# A minibinder on the surface of a viral DUF7352 protein

The surface in front of us belongs to a viral DUF7352 domain-containing protein. It is mostly loops, bordered by short pieces of strand, and it mixes hydrophobic side chains with glycines and charged groups. A 66-residue minibinder covers it with an N-terminal loop and two helices.

Here is the target: MKTIHRFPLRFIGDTELDLPKSAQVLSLTLHPNGQSMLYCVVDEGDTNKRKVTVRGIMTGEGFELEELGRVPFFLGTLNSLDGFVSHFFITEDTKFHIKRIDHV

And here is the starting binder: QNDEFLTTSENIVLYGAKLAEDPKAKETKKSKKRVKFIIRVLKKLAKNSKSESVRKDAKKVVKKLQ

Predicted complex (target, then binder):
């Protein structure tokens, strides 16, 4: 059985998450309280965790492409309540451990 | 960890504060540009944020970064 979990993110810089191995990326959104949130579909009772780093990079912020790892995974873009914009990536140096939810 | 309950504006202020405490924050041309970018963002927060605490904290961090 599947369920949906949410994981708060730092708007800029790195967030280290312990995600269930079953996690599939569903959406990225700004919570009404002003927090940046990553939503994932997960298997209920999945106790197998993996570490995932999510990086928020603001529009106009300089960065090097290799900072995003070998195979960067773009999660989405968020607009803050104060009108700032950040773009979020998974920065693991491993290929495709996390996928978006598929239409199966 | 403790910043998991922070708003986006609070995250930006905290990021700037961490840069202000980082002895390597202005070590290279690239890191200096990052500091200048963050100062610009923090000045906008200091002026325009609806949160008084964010405005005050952003001002303090700008002074430390300069």
């Amino acid at each position: 059985m599947k369920t949906i979990h949410r994981f708060p993110l730092r708007f800029i810089g790195d967030t280290e998450l312990d995600l269930p191995k079953s996690a599939q990326v569903l959406s990225l959104t700004l919570h009404p309280n002003g927090q940046s949130m990553l939503y994932c579909v997960v298997d209920e009772g999945d106790t197998n965790k993996r570490k995932v780093t999510v990086r928020g990079i603001m529009t106009g912020e300089g960065f090097e492409l290799e900072e995003l790892g070998r195979v960067p995974f773009f999660l989405g873009t968020l607009n803050s309540l104060d009108g700032f914009v950040s773009h979020f990536f998974i920065t693991e140096d491993t290929k495709f451990h996390i996928k978006r939810i598929d239409h199966v | 960890q403790n910043d998991e309950f922070l708003t986006t504006s609070e995250n930006i202020v905290l990021y700037g504060a961490k840069l202000a405490e980082d002895p390597k924050a202005k070590e290279t041309k690239k890191s200096k540009k990052r500091v200048k970018f963050i100062i610009r963002v923090l000045k906008k927060l200091a002026k325009n944020s609806k949160s008084e605490s964010v405005r005050k904290d952003a001002k303090k961090v700008v002074k430390k970064l300069q």

The structures and binding effects we will see are all computed, and none has been measured in a laboratory. Every mutation is in the binder, and each candidate is built on and compared with the best design so far, which we call the incumbent.

## 1. Glu4Gln and Phe37Ala

Predicted affinity after Glu4Gln and Phe37Ala stands far below the incumbent's. Originally, the binder's Glu4 lies against target Pro8, while its Phe37, on the second helix, covers target Met58 through Glu61. The candidate cannot be placed reliably, so we have no new contacts to read. Removing the large ring is a plausible cause, but the two mutations are not separated.

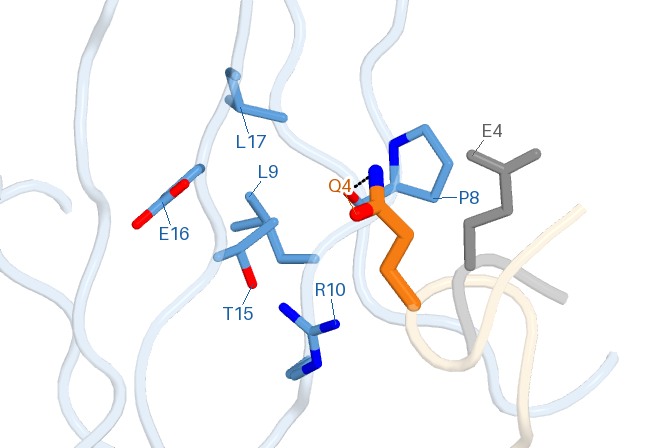
Glu4Gln near target Pro8, Leu9 and Arg10, with the old side chain gray, the new one orange and the target's residues blue. In every panel, a dashed line is a polar contact in that particular model; the text counts only contacts that most of the models share.

## 2. Leu45Met

Following Leu45Met, we expect the target to be bound about as well as before. On the second helix, leucine touches target Asp82 and Phe84, and methionine keeps only Phe84. Elsewhere, a salt bridge to target Arg10 appears and one to target Glu64 disappears. Either hydrophobic side chain seems adequate here, and the incumbent stays.

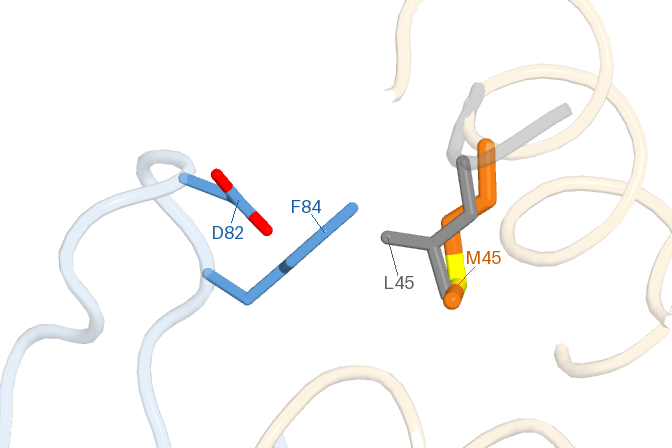
Leu45Met beside target Asp82 and Phe84.

## 3. Tyr15Leu and Lys50His

Together, Tyr15Leu and Lys50His are predicted to be detrimental to binding. On the first helix, tyrosine spans target Ile12 and Gly13, while leucine reaches only Ile12. The new loop histidine merely grazes target Asp82. The binder's own Ile12 also loses target Met58 and Phe84, so the first helix may sit less snugly, though we cannot say which mutation is responsible.

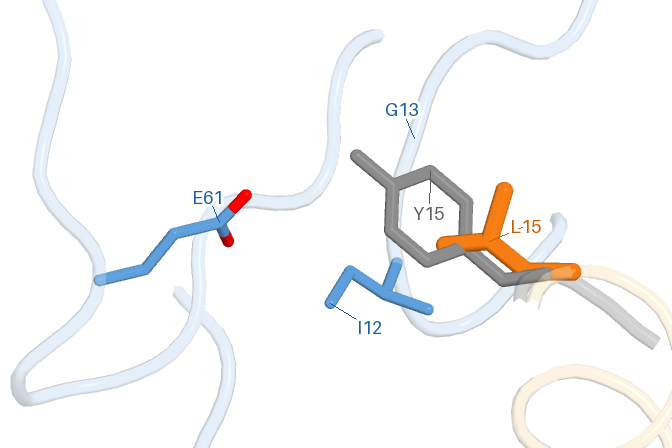
Tyr15Leu with target Ile12, Gly13 and Glu61.

## 4. Asn11Arg

Introduced into the incumbent, Asn11Arg produces a large predicted loss in binding. This first-helix asparagine rests against target Arg10 and Phe11 and hydrogen-bonds to the backbone of the latter. With arginine, no dependable arrangement of the complex emerges. We can infer that a long, positive side chain is a poor fit so close to the target's own arginine.

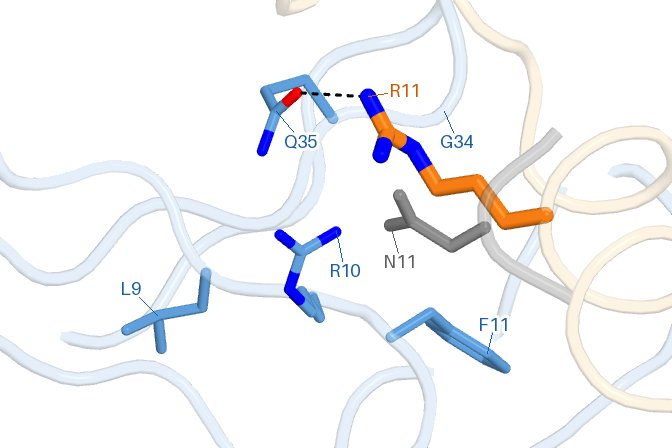
Asn11Arg near target Leu9, Arg10 and Phe11.

## 5. Arg34Phe and Lys44Pro

With Arg34Phe and Lys44Pro, computed affinity falls below the incumbent's. Both sit on the second helix. The arginine only brushes target Glu61, Gly62 and Glu67, whereas phenylalanine settles against Glu61. Proline keeps little of the lysine's contact with target Phe84. Proline tends to disrupt helices, and the ring removes a positive charge beside acidic residues, so either could contribute.

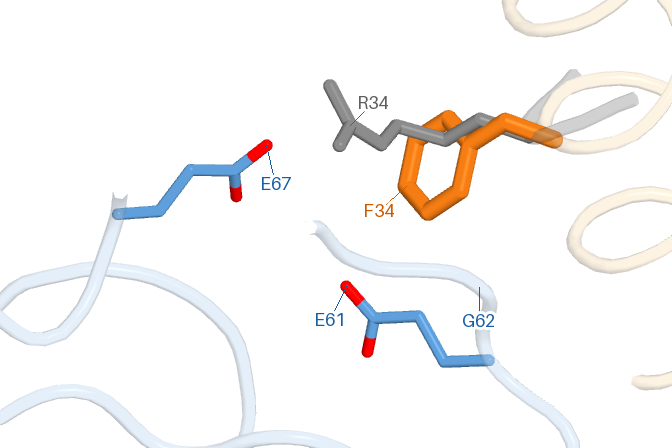
Arg34Phe with target Glu61, Gly62 and Glu67.

## 6. Thr8Ala

After Thr8Ala, the target is predicted to be bound better than by the incumbent. At the start of the first helix, threonine touches target Phe11 and Ser80. Alanine gives up Ser80 but keeps Phe11 and a backbone-to-backbone hydrogen bond with target Gly34. The contacts alone do not explain the gain; perhaps a small side chain that favors helix formation sits more comfortably here. This candidate becomes the incumbent.

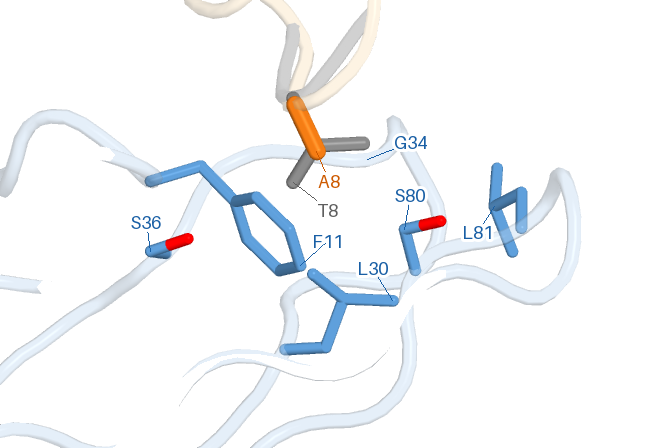
Thr8Ala among target Phe11, Gly34 and Ser80.

## 7. Lys18Leu and Phe37Leu

Applied to this binder, Lys18Leu and Phe37Leu are predicted to be strongly detrimental. Replacing the first-helix lysine removes a positive charge near target Arg10, which sounds helpful, but that leucine finds no lasting contact. At position 37, leucine retains target Glu61 and loses Met58, Thr59 and Gly60. The lost coverage is the likelier cause, although this pair cannot prove it.

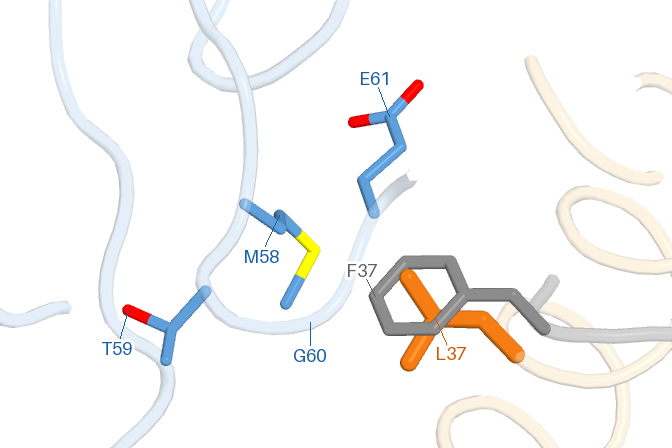
Phe37Leu beside target Met58, Thr59, Gly60 and Glu61.

## 8. Asn11Gln and Arg34Lys

Introducing Asn11Gln and Arg34Lys produces a predicted gain in binding. Glutamine preserves the hydrogen bond to the backbone of target Phe11, though it loses asparagine's close packing. At position 34, the salt bridge moves from target Glu67 to Glu61. Elsewhere, binder Ser9 adds a backbone hydrogen bond to target Asp82, and binder Ala8 loses its bond to target Gly34. Both mutations conserve their chemistry, neither can take the credit alone, and both join the incumbent.

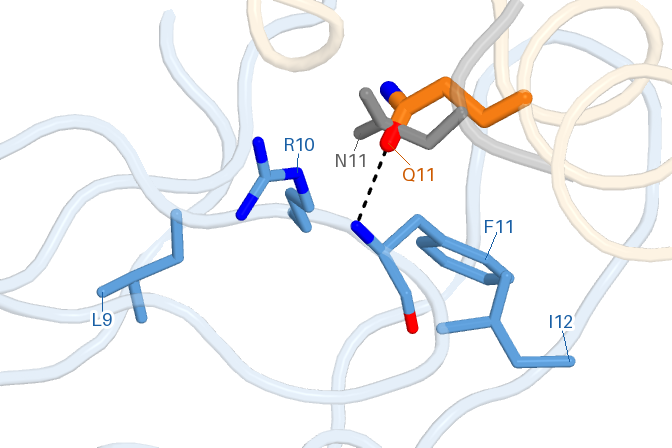
Asn11Gln near target Arg10, Phe11 and Ile12.

## 9. Ala8Gly and Lys30Phe

Modelled affinity after Ala8Gly and Lys30Phe sits far below that of the incumbent. Glycine loses alanine's contact with target Phe11, and the binder's N-terminal loop loses contacts too. On the second helix, phenylalanine extends the lysine's contact with target Glu64 to Gly62 and Phe63. The extra flexibility of glycine may loosen the first helix, while the ring removes a charge suited to its acidic surroundings.

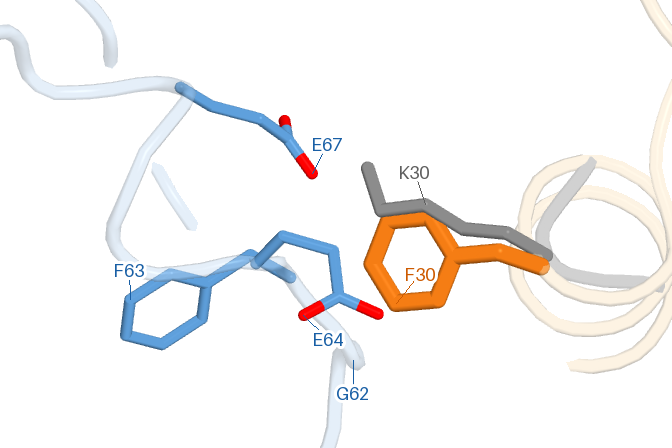
Lys30Phe with target Gly62, Phe63, Glu64 and Glu67.

## 10. Ile12Val and Lys30Gln

Following Ile12Val and Lys30Gln, the target is expected to be bound less well. The binder's Ile12, on the first helix, reaches both Met58 and Phe84 of the target; valine, a carbon shorter, reaches only Met58. Glutamine still touches target Glu64 but lacks lysine's charge. Poorer filling or weaker electrostatic attraction could each account for the result.

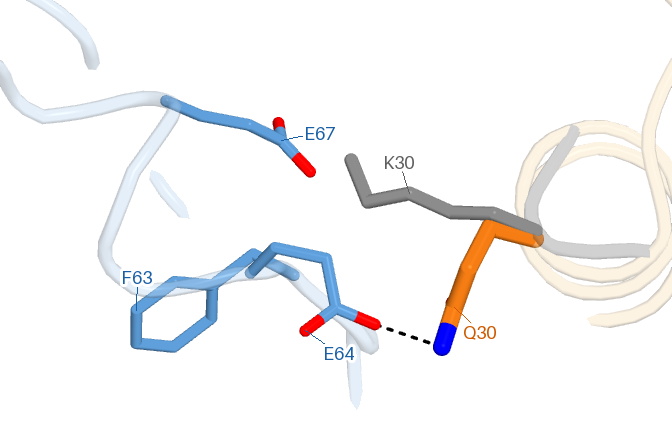
Lys30Gln beside target Phe63, Glu64 and Glu67.

## 11. Phe5Tyr and Ser9His

The pairing of Phe5Tyr and Ser9His is predicted to be very damaging to binding. In the N-terminal loop, tyrosine keeps target Pro8 and trades packing against target Gln35 for a backbone hydrogen bond. On the first helix, histidine loses serine's backbone bond to target Asp82 but still hydrogen-bonds to that residue, and it reaches target Leu81 and Phe84. This looks like a richer interface, so the contacts leave the loss unexplained.

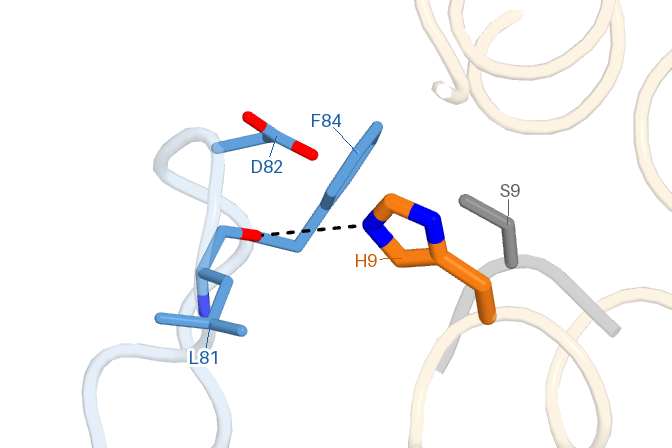
Ser9His with target Leu81, Asp82 and Phe84.

## 12. Phe5Met and Ala8Met

In the incumbent, Phe5Met and Ala8Met produce a steep predicted loss in binding. Methionine at position 5 keeps target Pro8 and meets Gln35 through a backbone hydrogen bond instead of packing. At position 8, methionine stretches beyond target Phe11 to Asp82 and Phe84, while binder Ser9 loses its backbone bond to that aspartate. The longer side chain may displace its neighbor, but losing the ring at position 5 could matter too.

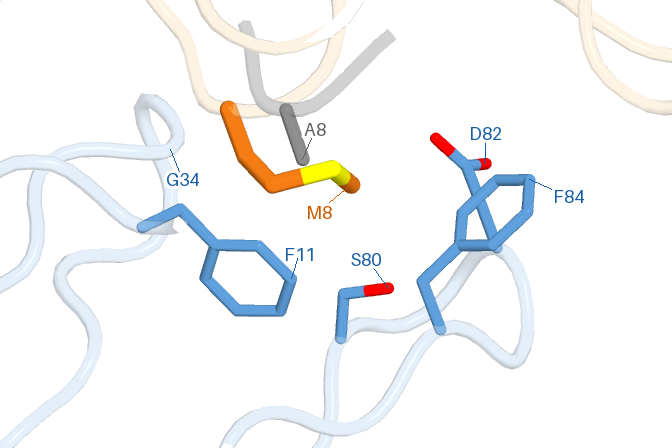
Ala8Met among target Phe11, Gly34, Asp82 and Phe84.

## 13. Ile12Phe

Affinity after Ile12Phe is predicted to stand far below the incumbent's. The ring keeps target Met58 but exchanges target Phe84 for the target's own Ile12. As with valine, the link to Phe84 is gone. The site appears to need a particular shape as well as a hydrophobic side chain.

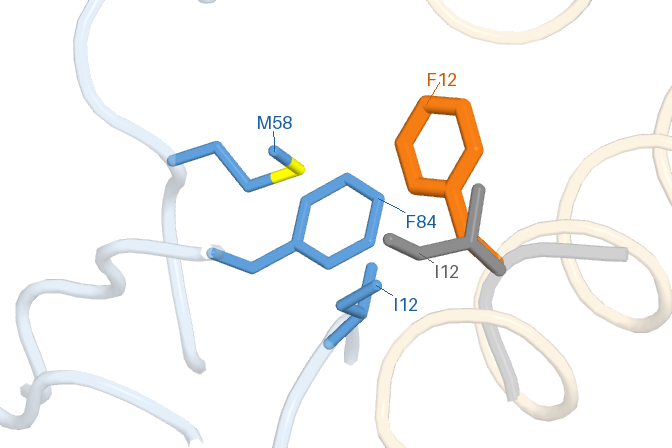
Binder Ile12Phe with target Ile12, Met58 and Phe84.

## 14. Ala8Asp

With Ala8Asp, we expect the target to be bound worse than by the incumbent. Aspartate keeps target Phe11, reaches Gln35 and hydrogen-bonds to Gly34 and Ser36. Meanwhile, the binder's Asp3 and Glu4 lose packing along target Pro8 to Arg10. The new bonds may not repay that disturbance and the cost of partly burying a charge.

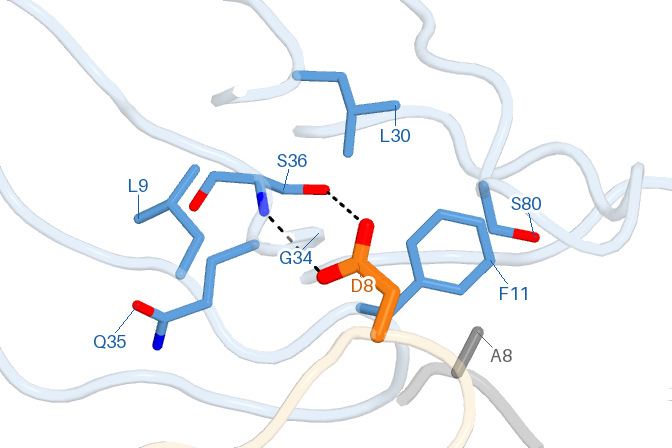
Ala8Asp near target Phe11, Gly34, Gln35 and Ser36.

## 15. Ile12Lys

For this binder, Ile12Lys is predicted to be severely detrimental. Where isoleucine joins target Met58 and Phe84, lysine leaves us with no trustworthy model of the complex. Forcing a charged group between hydrophobic side chains is the probable problem.

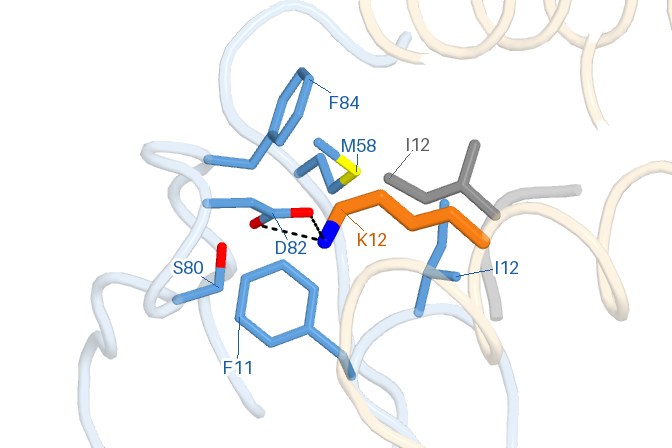
Ile12Lys among target Phe11, Met58 and Phe84.

## 16. Ala8Val and Phe37His

Introduced together, Ala8Val and Phe37His bring a large computed loss in binding. Valine adds target Ser80 and Phe84 to alanine's Phe11 contact, and binder Ser9 again loses its backbone bond to target Asp82. Histidine keeps target Gly60 and Glu61 and hydrogen-bonds to the backbone of Thr59, but lets go of Met58. Crowding at position 8 and a smaller, more polar ring at 37 are both reasonable suspects.

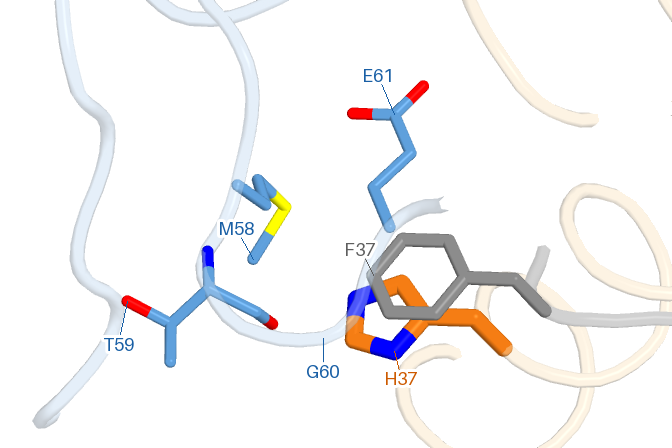
Phe37His beside target Met58, Thr59, Gly60 and Glu61.

## 17. Tyr15His

Predicted affinity after Tyr15His is lower than the incumbent's. Like leucine, histidine holds target Ile12 and loses Gly13. Farther away, binder Asp3 loses its salt bridge to target Arg10. With the mutation tested alone, we have firmer grounds to infer that tyrosine's reach is useful.

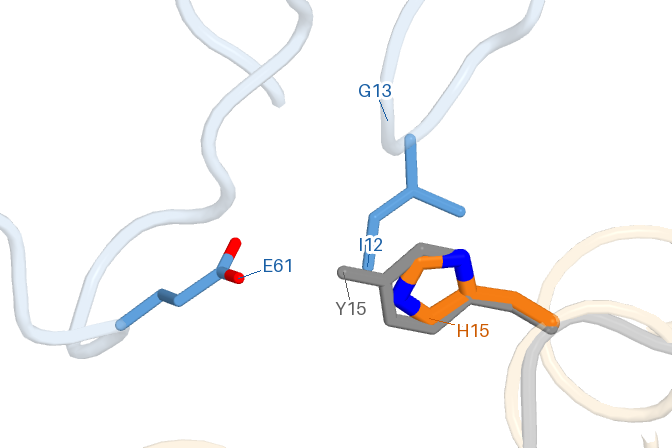
Tyr15His with target Ile12, Gly13 and Glu61.

## 18. Lys33Ser and Ile38Ser

Following Lys33Ser and Ile38Ser, the target is predicted to be bound better. Neither second-helix serine does much directly: position 33 gains a faint touch on target Gly62, and position 38 loses one on target Ile12. Around them, binder Gln11 now lies against target Phe11, binder Tyr15 hydrogen-bonds to target Glu61, and binder Lys34 bonds to the backbone of target Gly62. Smaller side chains may let these neighbors settle, and we carry both mutations forward.

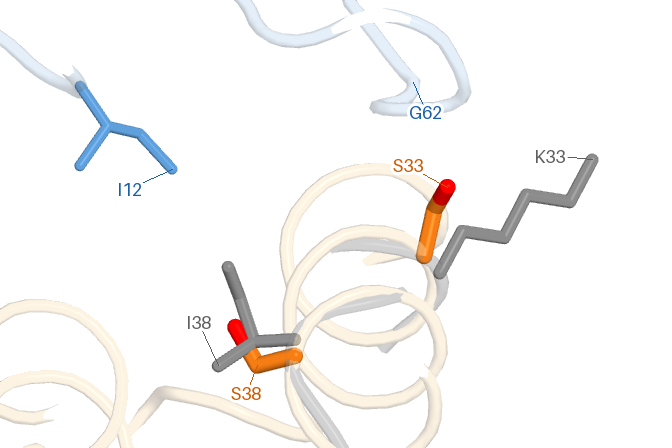
Lys33Ser and Ile38Ser with target Ile12 and Gly62.

## What this target wants

That last candidate is our best design overall. It carries Thr8Ala, Asn11Gln, Lys33Ser, Arg34Lys and Ile38Ser, has a confidently modelled interface, and is predicted to bind far better than the starting binder.

Here is its sequence: QNDEFLTASEQIVLYGAKLAEDPKAKETKKSKSKVKFSIRVLKKLAKNSKSESVRKDAKKVVKKLQ

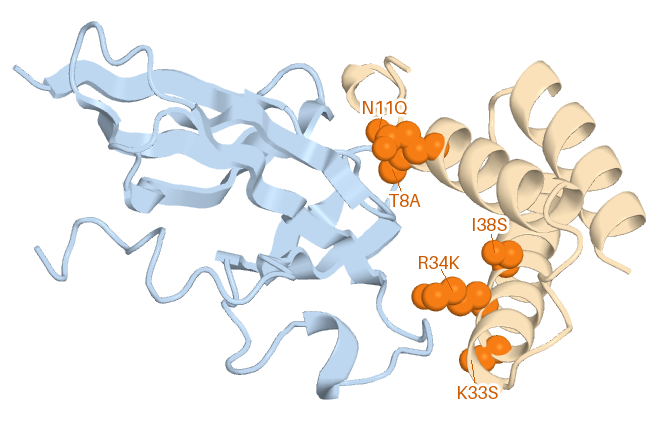
The final complex, with the target pale blue, the binder pale orange and the side chains that differ from the start as orange spheres.

The predictions favor a well-fitted hydrophobic center: isoleucine at binder position 12 against target Met58 and Phe84, with leucine or methionine at 45 also meeting Phe84. They favor keeping phenylalanine at 37 over target Met58 to Glu61, although its replacements are only tested in pairs, and tyrosine at 15 across target Ile12 and Gly13.

Beside target Phe11, the preference is for alanine at position 8 and a neutral amide at 11 that can hydrogen-bond to the backbone. Around the rim, the best model puts Asp3 against target Arg10, Phe5 against target Pro8, Ser9 against target Asp82, and lysines at 30 and 34 against the target's glutamates, with small serines at 33 and 38.

The predictions discourage a charge at positions 8, 11 or 12 and a bulky ring at 12. With less certainty, they also discourage glycine or extra bulk at 8 and proline in the second helix. On this surface, they reward side chains that fit without disturbing their neighbors more than side chains that simply touch more of the target.